A binder at this site on a MazG-like nucleotide pyrophosphohydrolase faced a mixed chemical problem. Strand backbone offered hydrogen bonds, while greasy methionine, leucine and aromatic side chains lay among charged groups that are costly to bury unpaired. All structures and binding effects described here were computed, and none was measured.

Target sequence: MSAYDRLRERLESTRGGFLTDLEVSVSDLEELLDEVGSGYEYAVQMADKWSGKAQDLSVVDWMSEEEARKELAYCLKNNKLRMEMGRKLFNTFALVRRRKAGEIEVVDTARQLP

Starting minibinder: MEKFRLRLFLERRGGPVYIDVTAEYDPKNGVYYVEIIVLKNGKSIRIPTTAESLEDVFDKVDDIAYALN

This is the structural model for those sequences.
Amino acid sequence: MSAYDRLRERLESTRGGFLTDLEVSVSDLEELLDEVGSGYEYAVQMADKWSGKAQDLSVVDWMSEEEARKELAYCLKNNKLRMEMGRKLFNTFALVRRRKAGEIEVVDTARQLP
Amino acid sequence: MEKFRLRLFLERRGGPVYIDVTAEYDPKNGVYYVEIIVLKNGKSIRIPTTAESLEDVFDKVDDIAYALN
């Protein structure tokens, strides 16, 4: 039984009550947050500073959060260098995320014997 | 060693343009070996060159960006 299932059951068991608060275990919250967080992939989206138009999300490189944050830091470092050198062409950056596509799961197998 | 890399994204009236730069410093000859790839309208153009400094790299990149209007 997952932390999601435990929390859902507990919430449903209190739905008819008068309480607005629910005590939950820190470990269940941590597990749930990890499950939710592991379902995301991240990218650095570039925008043209002058037009304000952002890169289409269909062409960005989706990666882990760690990789995306490293890429963002590198982009900001180079952007700062260009600005310090008086360059007029540069980008702004946003860290974006999306839900990963689910894995395909076999639910049932149908067999025919020869 | 790690290469310097930079991407510029420019939104032009004809669509998005990307200028990808990779530069690697050669301490023996005191120059950067630079590769600039321009992506426009699904086509790419590779421009290999050299530069004496990162400022020179940026000059070359910006010259290309202004020429692509």

The binder presented mainly its first strand and a helix. Each design mutated the working design, initially this starting sequence.

## Design 1: L10H/E55T

Binder L10, on the first strand, grazed target D48, while E55, on the helix, formed a salt bridge with target R87. With L10H/E55T, predicted association was strongly disfavored relative to the working design. No reliable pose emerged. Losing the charge pair may have contributed, but the mutations were not separated.

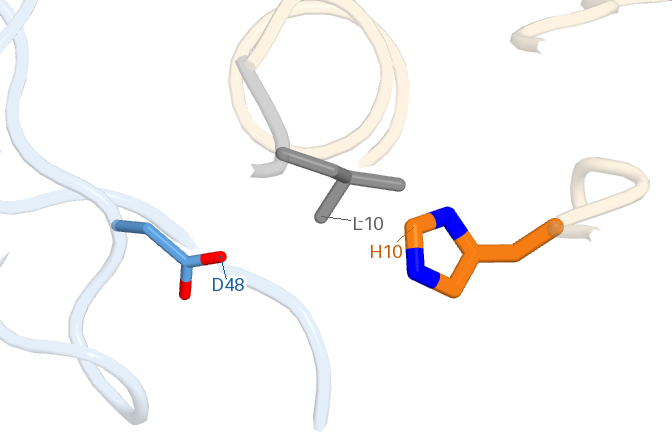
L10H near target D48, overlaid on the earlier pose, with the old side chain gray, the new orange and target residues blue. Throughout, dashed lines are the polar contacts of just the one model drawn; only those that persist from model to model count as bonds in the text.

## Design 2: R5W/R7V

On the strand, binder R5 paired with target E71, lay against Y74 and made backbone hydrogen bonds to Y74 and N78; binder R7 rested on target M46. When introduced, R5W/R7V severely impaired predicted binding. The binder could not be placed confidently. Tryptophan may have been too bulky, or valine too short to cover M46.

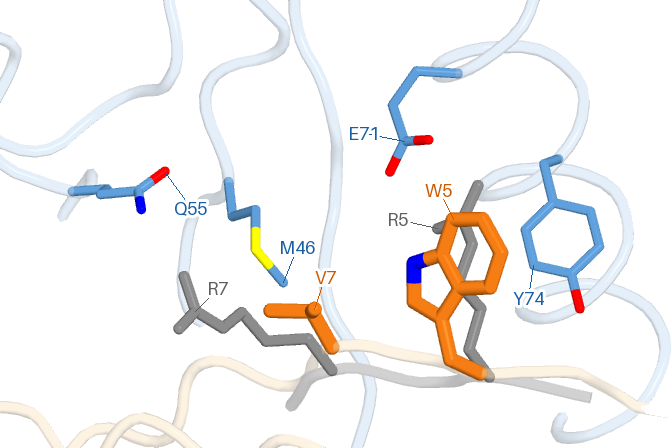
R5W/R7V overlaid on the earlier pose, with target M46, Q55, E71 and Y74.

## Design 3: E52K/A65Y

Binder E52, in a loop, had no lasting target contact, and helix residue A65 only brushed target L89. Once E52K/A65Y was made, predicted recognition improved, and this became the working design. Y65 packed against L89, K52 stayed free, and binder R12 gained a salt bridge to target D48. The ring plausibly buried more hydrophobic surface, though the charge reversal may also have helped.

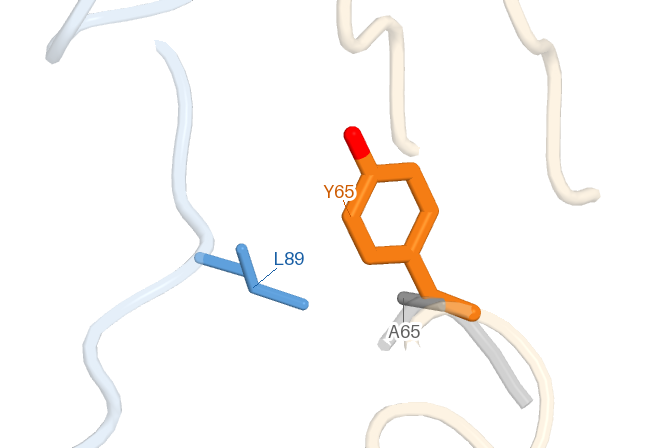
A65Y with target L89.

## Design 4: F4D/F58W

Binder F4 lay against target N78, and helix residue F58 against L81, R82, M85 and R87. For the binder carrying F4D/F58W, modelled association was heavily disfavored. D4 merely grazed target Y74, W58 lost L81, and binder R5 lost its backbone bond to N78. The larger ring may have fitted poorly, or the new acid may have been unwelcome.

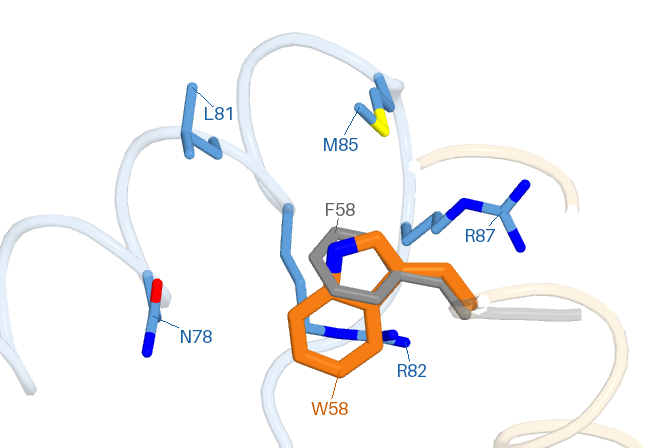
F58W with target N78, L81, R82, M85 and R87.

## Design 5: F4K/R5S

Binder F4 contacted target N78, while R5 engaged E71, Y74 and N78. Introducing F4K/R5S had essentially no effect on predicted binding, so the working design stayed. K4 skimmed Y74, and S5 kept only the backbone bond to Y74. Apparently neither the phenyl ring nor the E71 salt bridge was essential.

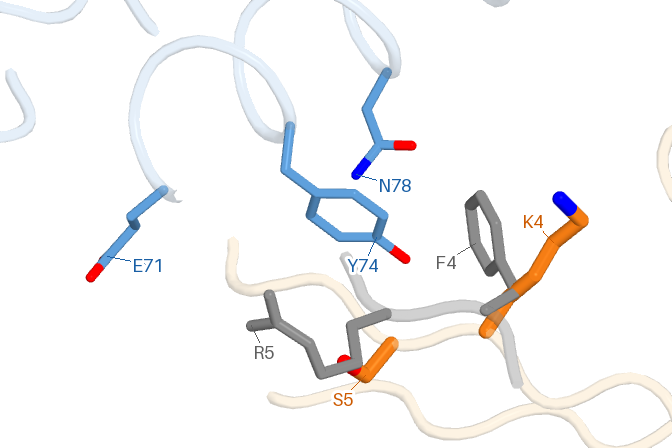
F4K/R5S with target E71, Y74 and N78.

## Design 6: R7P/L10F/E11R

Along the strand, binder R7 touched target M46, L10 now touched L89, and E11 lay against K53 with backbone bonds to D48 and S51. After R7P/L10F/E11R, computed recognition deteriorated. P7 retained M46, F10 shifted to D48, and R11 kept D48 and K53 but lost S51. Proline, lacking an amide hydrogen, may have disturbed the strand, and arginine may have repelled K53.

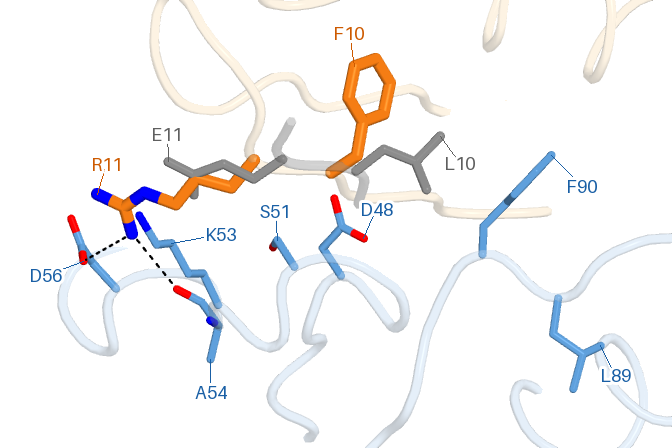
L10F/E11R with target D48, S51, K53, A54, D56, L89 and F90.

## Design 7: R7V/E11N/D59Y

Binder R7 covered target M46, E11 met D48, S51 and K53, and helix residue D59 paired with R87. With R7V/E11N/D59Y, predicted association fell far below that of the working design. No dependable pose was found. R7V had now accompanied this result twice, which cast suspicion on it without isolating it.

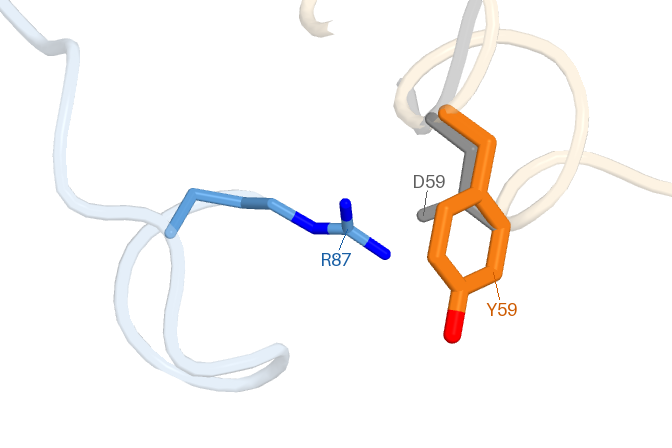
D59Y overlaid on the earlier pose, with target R87.

## Design 8: D63R

Binder D63, on the helix, made no persistent target contact. When introduced, D63R left predicted binding about the same and was not kept. R63 also stayed clear of the target, which probably explained why reversing the charge mattered so little.

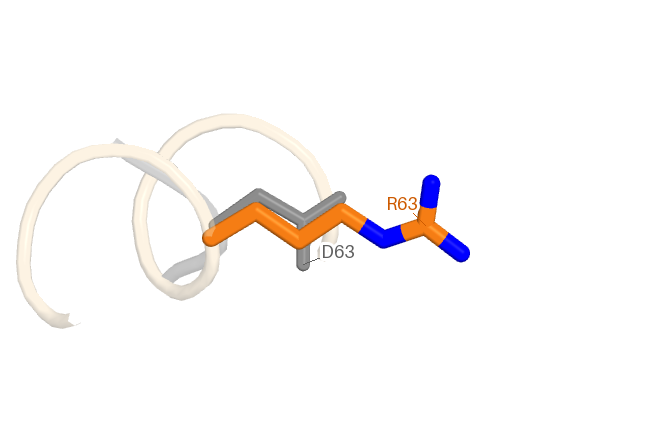
D63R, with no target residue close enough to draw.

## Design 9: L8Y

Binder L8, on the strand, lay against target R82. Once L8Y was made, modelled recognition improved, giving a new working design. Y8 kept R82 and reached F90; binder L54 gained target M85, while F4 left N78. This single mutation suggested that a ring reaching the target's phenylalanine suited the position better than leucine.

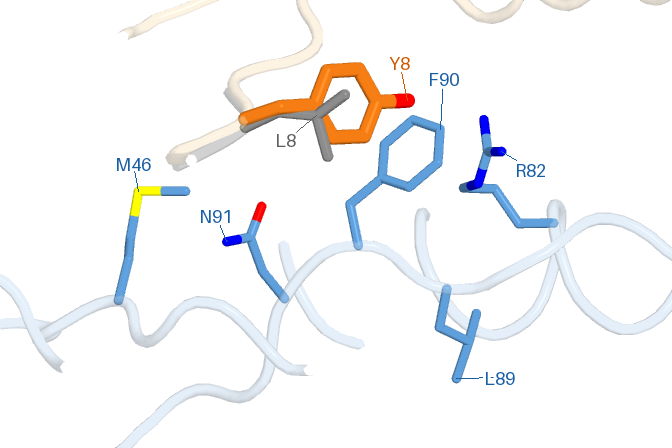
L8Y with target M46, R82, L89, F90 and N91.

## Design 10: F58L

Binder F58 nestled among target L81, R82, M85 and R87. For the binder carrying F58L, predicted association was on par with the working design, which was retained. L58 touched only M85 and R87, so a smaller hydrophobic side chain apparently sufficed.

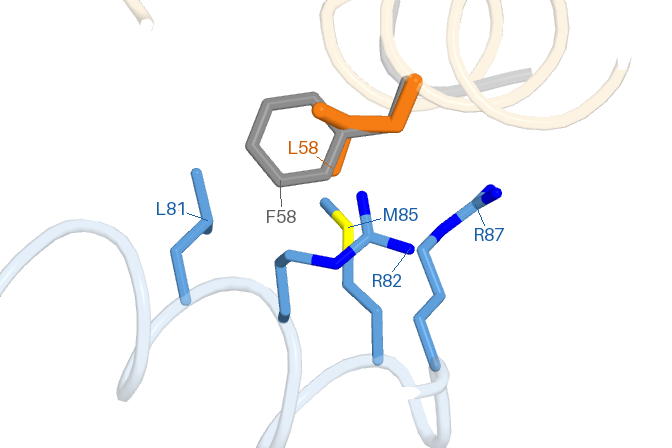
F58L with target L81, R82, M85 and R87.

## Design 11: E11M/F58L/Y66E

Binder E11 met target D48 and K53, F58 contacted L81, R82, M85 and R87, and helix residue Y66 brushed K88. Introduced together, E11M/F58L/Y66E improved predicted binding and were carried forward. M11 preserved the backbone bond to D48 and packing on K53, L58 kept M85 and R87, and E66 had no stable contact. Binder Y8 lost R82, and L54 lost M85.

These contacts did not explain the gain. Since F58L alone had been neutral, removing an acid beside D48 or adding one near K88 might have helped.

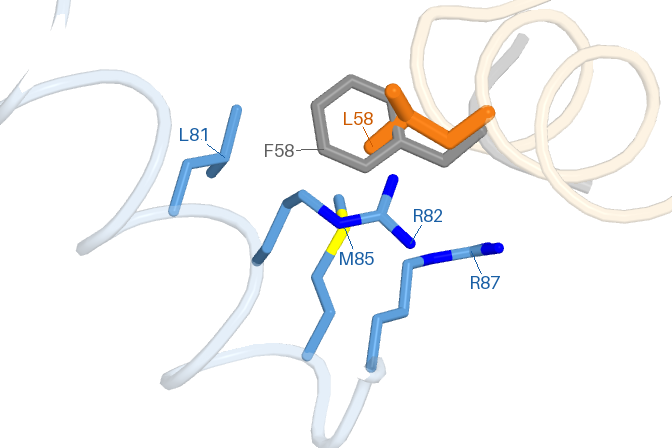
F58L with target L81, R82, M85 and R87.

## Design 12: Y8T/F9D/Y65F

Binder Y8 touched target F90. F9 lay among M46, A47, D48, A54 and Q55, with a backbone bond to N91, while Y65 hydrogen-bonded to K88 and leaned on K88 and F90. After Y8T/F9D/Y65F, predicted recognition deteriorated sharply. No credible pose remained. Replacing a well-packed ring with an acid beside D48 was a plausible cause, though both tyrosines changed too.

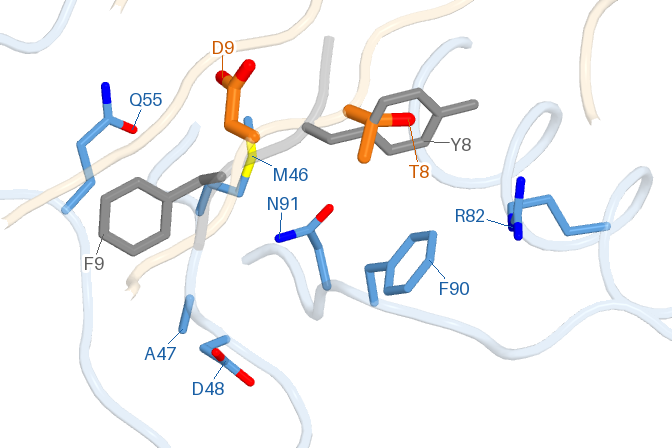
Y8T/F9D with target M46, A47, D48, Q55, R82, F90 and N91.

## Design 13: Y65L

Binder Y65 spanned target K88 and F90. With Y65L, computed association was disfavored relative to the working design. L65 kept F90 but lost K88, and new polar contacts from binder R5, R7 and Y8 to target N78, E71 and R82, respectively, did not compensate. Tyrosine's reach and hydroxyl probably both served to engage the lysine.

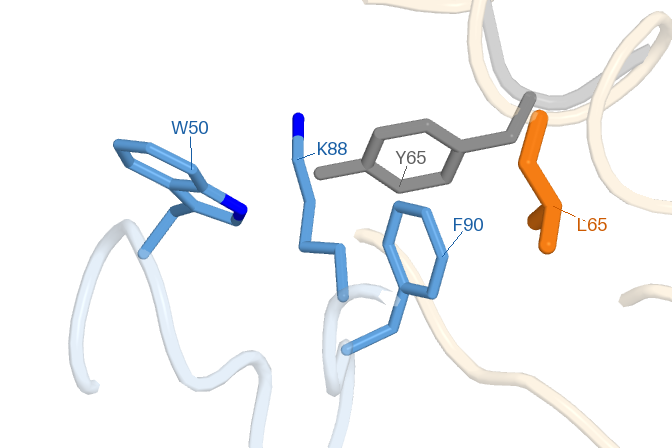
Y65L with target W50, K88 and F90.

## Design 14: R5I

Binder R5 paired with target E71 and bonded to Y74 through its backbone. Introducing R5I made no real difference to predicted binding, and it was set aside. I5 retained the backbone bond; binder Y8 regained R82, L54 regained M85, and Y18 stopped packing against target Q55. Again the salt bridge seemed dispensable.

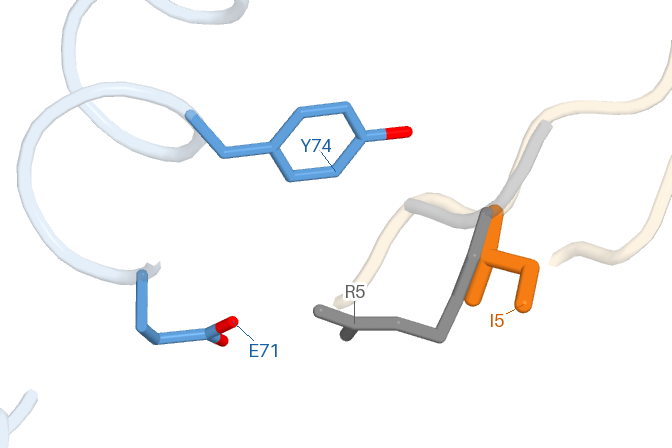
R5I with target E71 and Y74.

## Design 15: Y8W/Y65T

Binder Y8 and Y65 both contacted target F90, and Y65 also held K88. Once Y8W/Y65T was made, modelled recognition deteriorated greatly. W8 touched R82 and F90, while T65 kept only F90. Binder L10, M11 and Y18 added packing, to no avail. Losing K88 probably hurt, as with Y65L, and tryptophan's own effect remained unresolved.

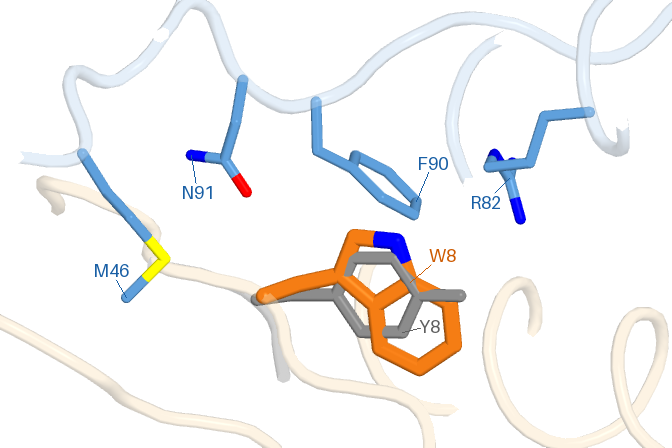
Y8W with target M46, R82, F90 and N91.

## Design 16: R5G/L6N/D59W

Binder R5 engaged target E71 and Y74, L6 rested on N78, and D59 paired with R87. For the binder carrying R5G/L6N/D59W, predicted association roughly matched the working design, which stayed. G5 made backbone bonds to Y74 and N78, N6 hydrogen-bonded to N78, and W59 lay against R87. Binder E55 lost a backbone bond to R87, while F4, Y8 and L58 gained packing. New contacts may have offset the lost salt bridges.

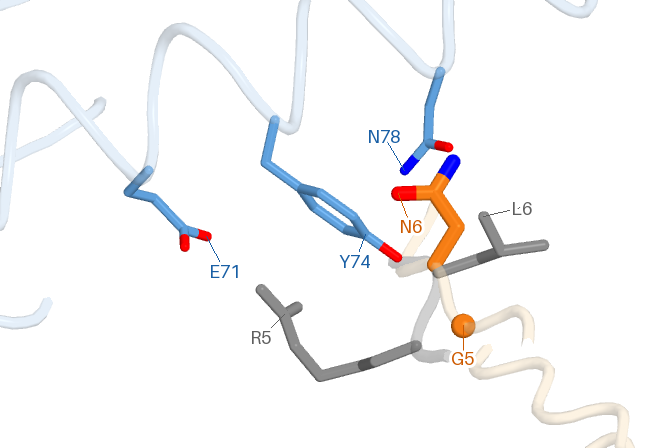
R5G/L6N with target E71, Y74 and N78.

## Design 17: Y8F/M11Y/D62E

Binder Y8 touched target F90, M11 met D48 and K53, and helix residue D62 bridged R82 and R87. When introduced, Y8F/M11Y/D62E greatly impaired predicted binding. All the replacements kept those partners, although binder Y65 lost its packing against K88, R7 gained target D61 and Y18 gained M46. The contacts offered little explanation for so large a decline.

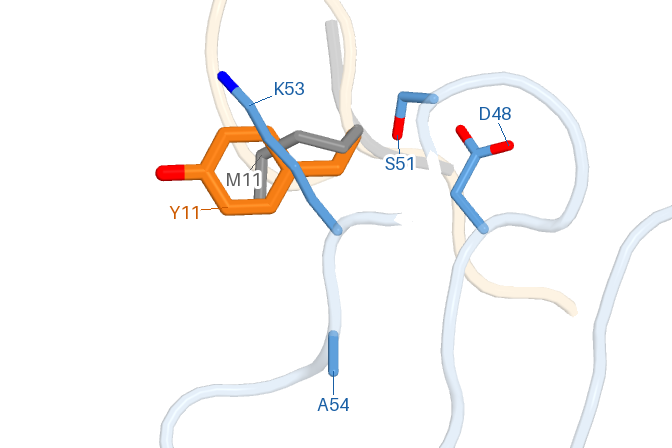
M11Y with target D48, S51, K53 and A54.

## What the target wanted

Design 11 was the best overall, with a confidently modelled interface and predicted binding far better than at the start. It carried L8Y/E11M/E52K/F58L/A65Y/Y66E.

Its sequence: MEKFRLRYFLMRRGGPVYIDVTAEYDPKNGVYYVEIIVLKNGKSIRIPTTAKSLEDVLDKVDDIYEALN

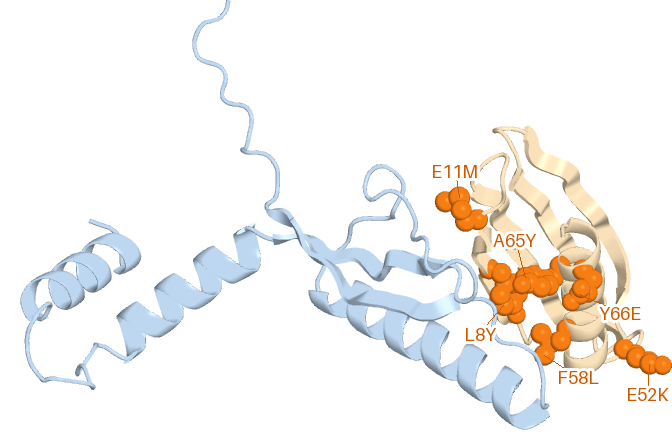
The final complex, target pale blue and binder pale orange, with side chains differing from the start as orange spheres.

The predictions favored tyrosines at binder positions 8 and 65, both against target F90, with Y65 also engaging K88. Single mutations supported both choices. The strand anchored through backbone bonds from binder positions 5, 9 and 11 to target Y74, N91 and D48. F9 packed broadly and R7 covered target M46, and both appeared worth preserving, though neither was changed alone.

On the helix, the models accepted leucine or phenylalanine at 58 against target M85, and the best design kept D62 between target R82 and R87. Binder position 5 tolerated several side chains, 63 tolerated charge reversal, and the salt bridge at 59 seemed replaceable.

The predictions argued against shortening Y65. More tentatively, because these came in combinations, they disfavored valine or proline at binder position 7, an acid at 9, tryptophan at 58, and even conservative changes made together at 8, 11 and 62.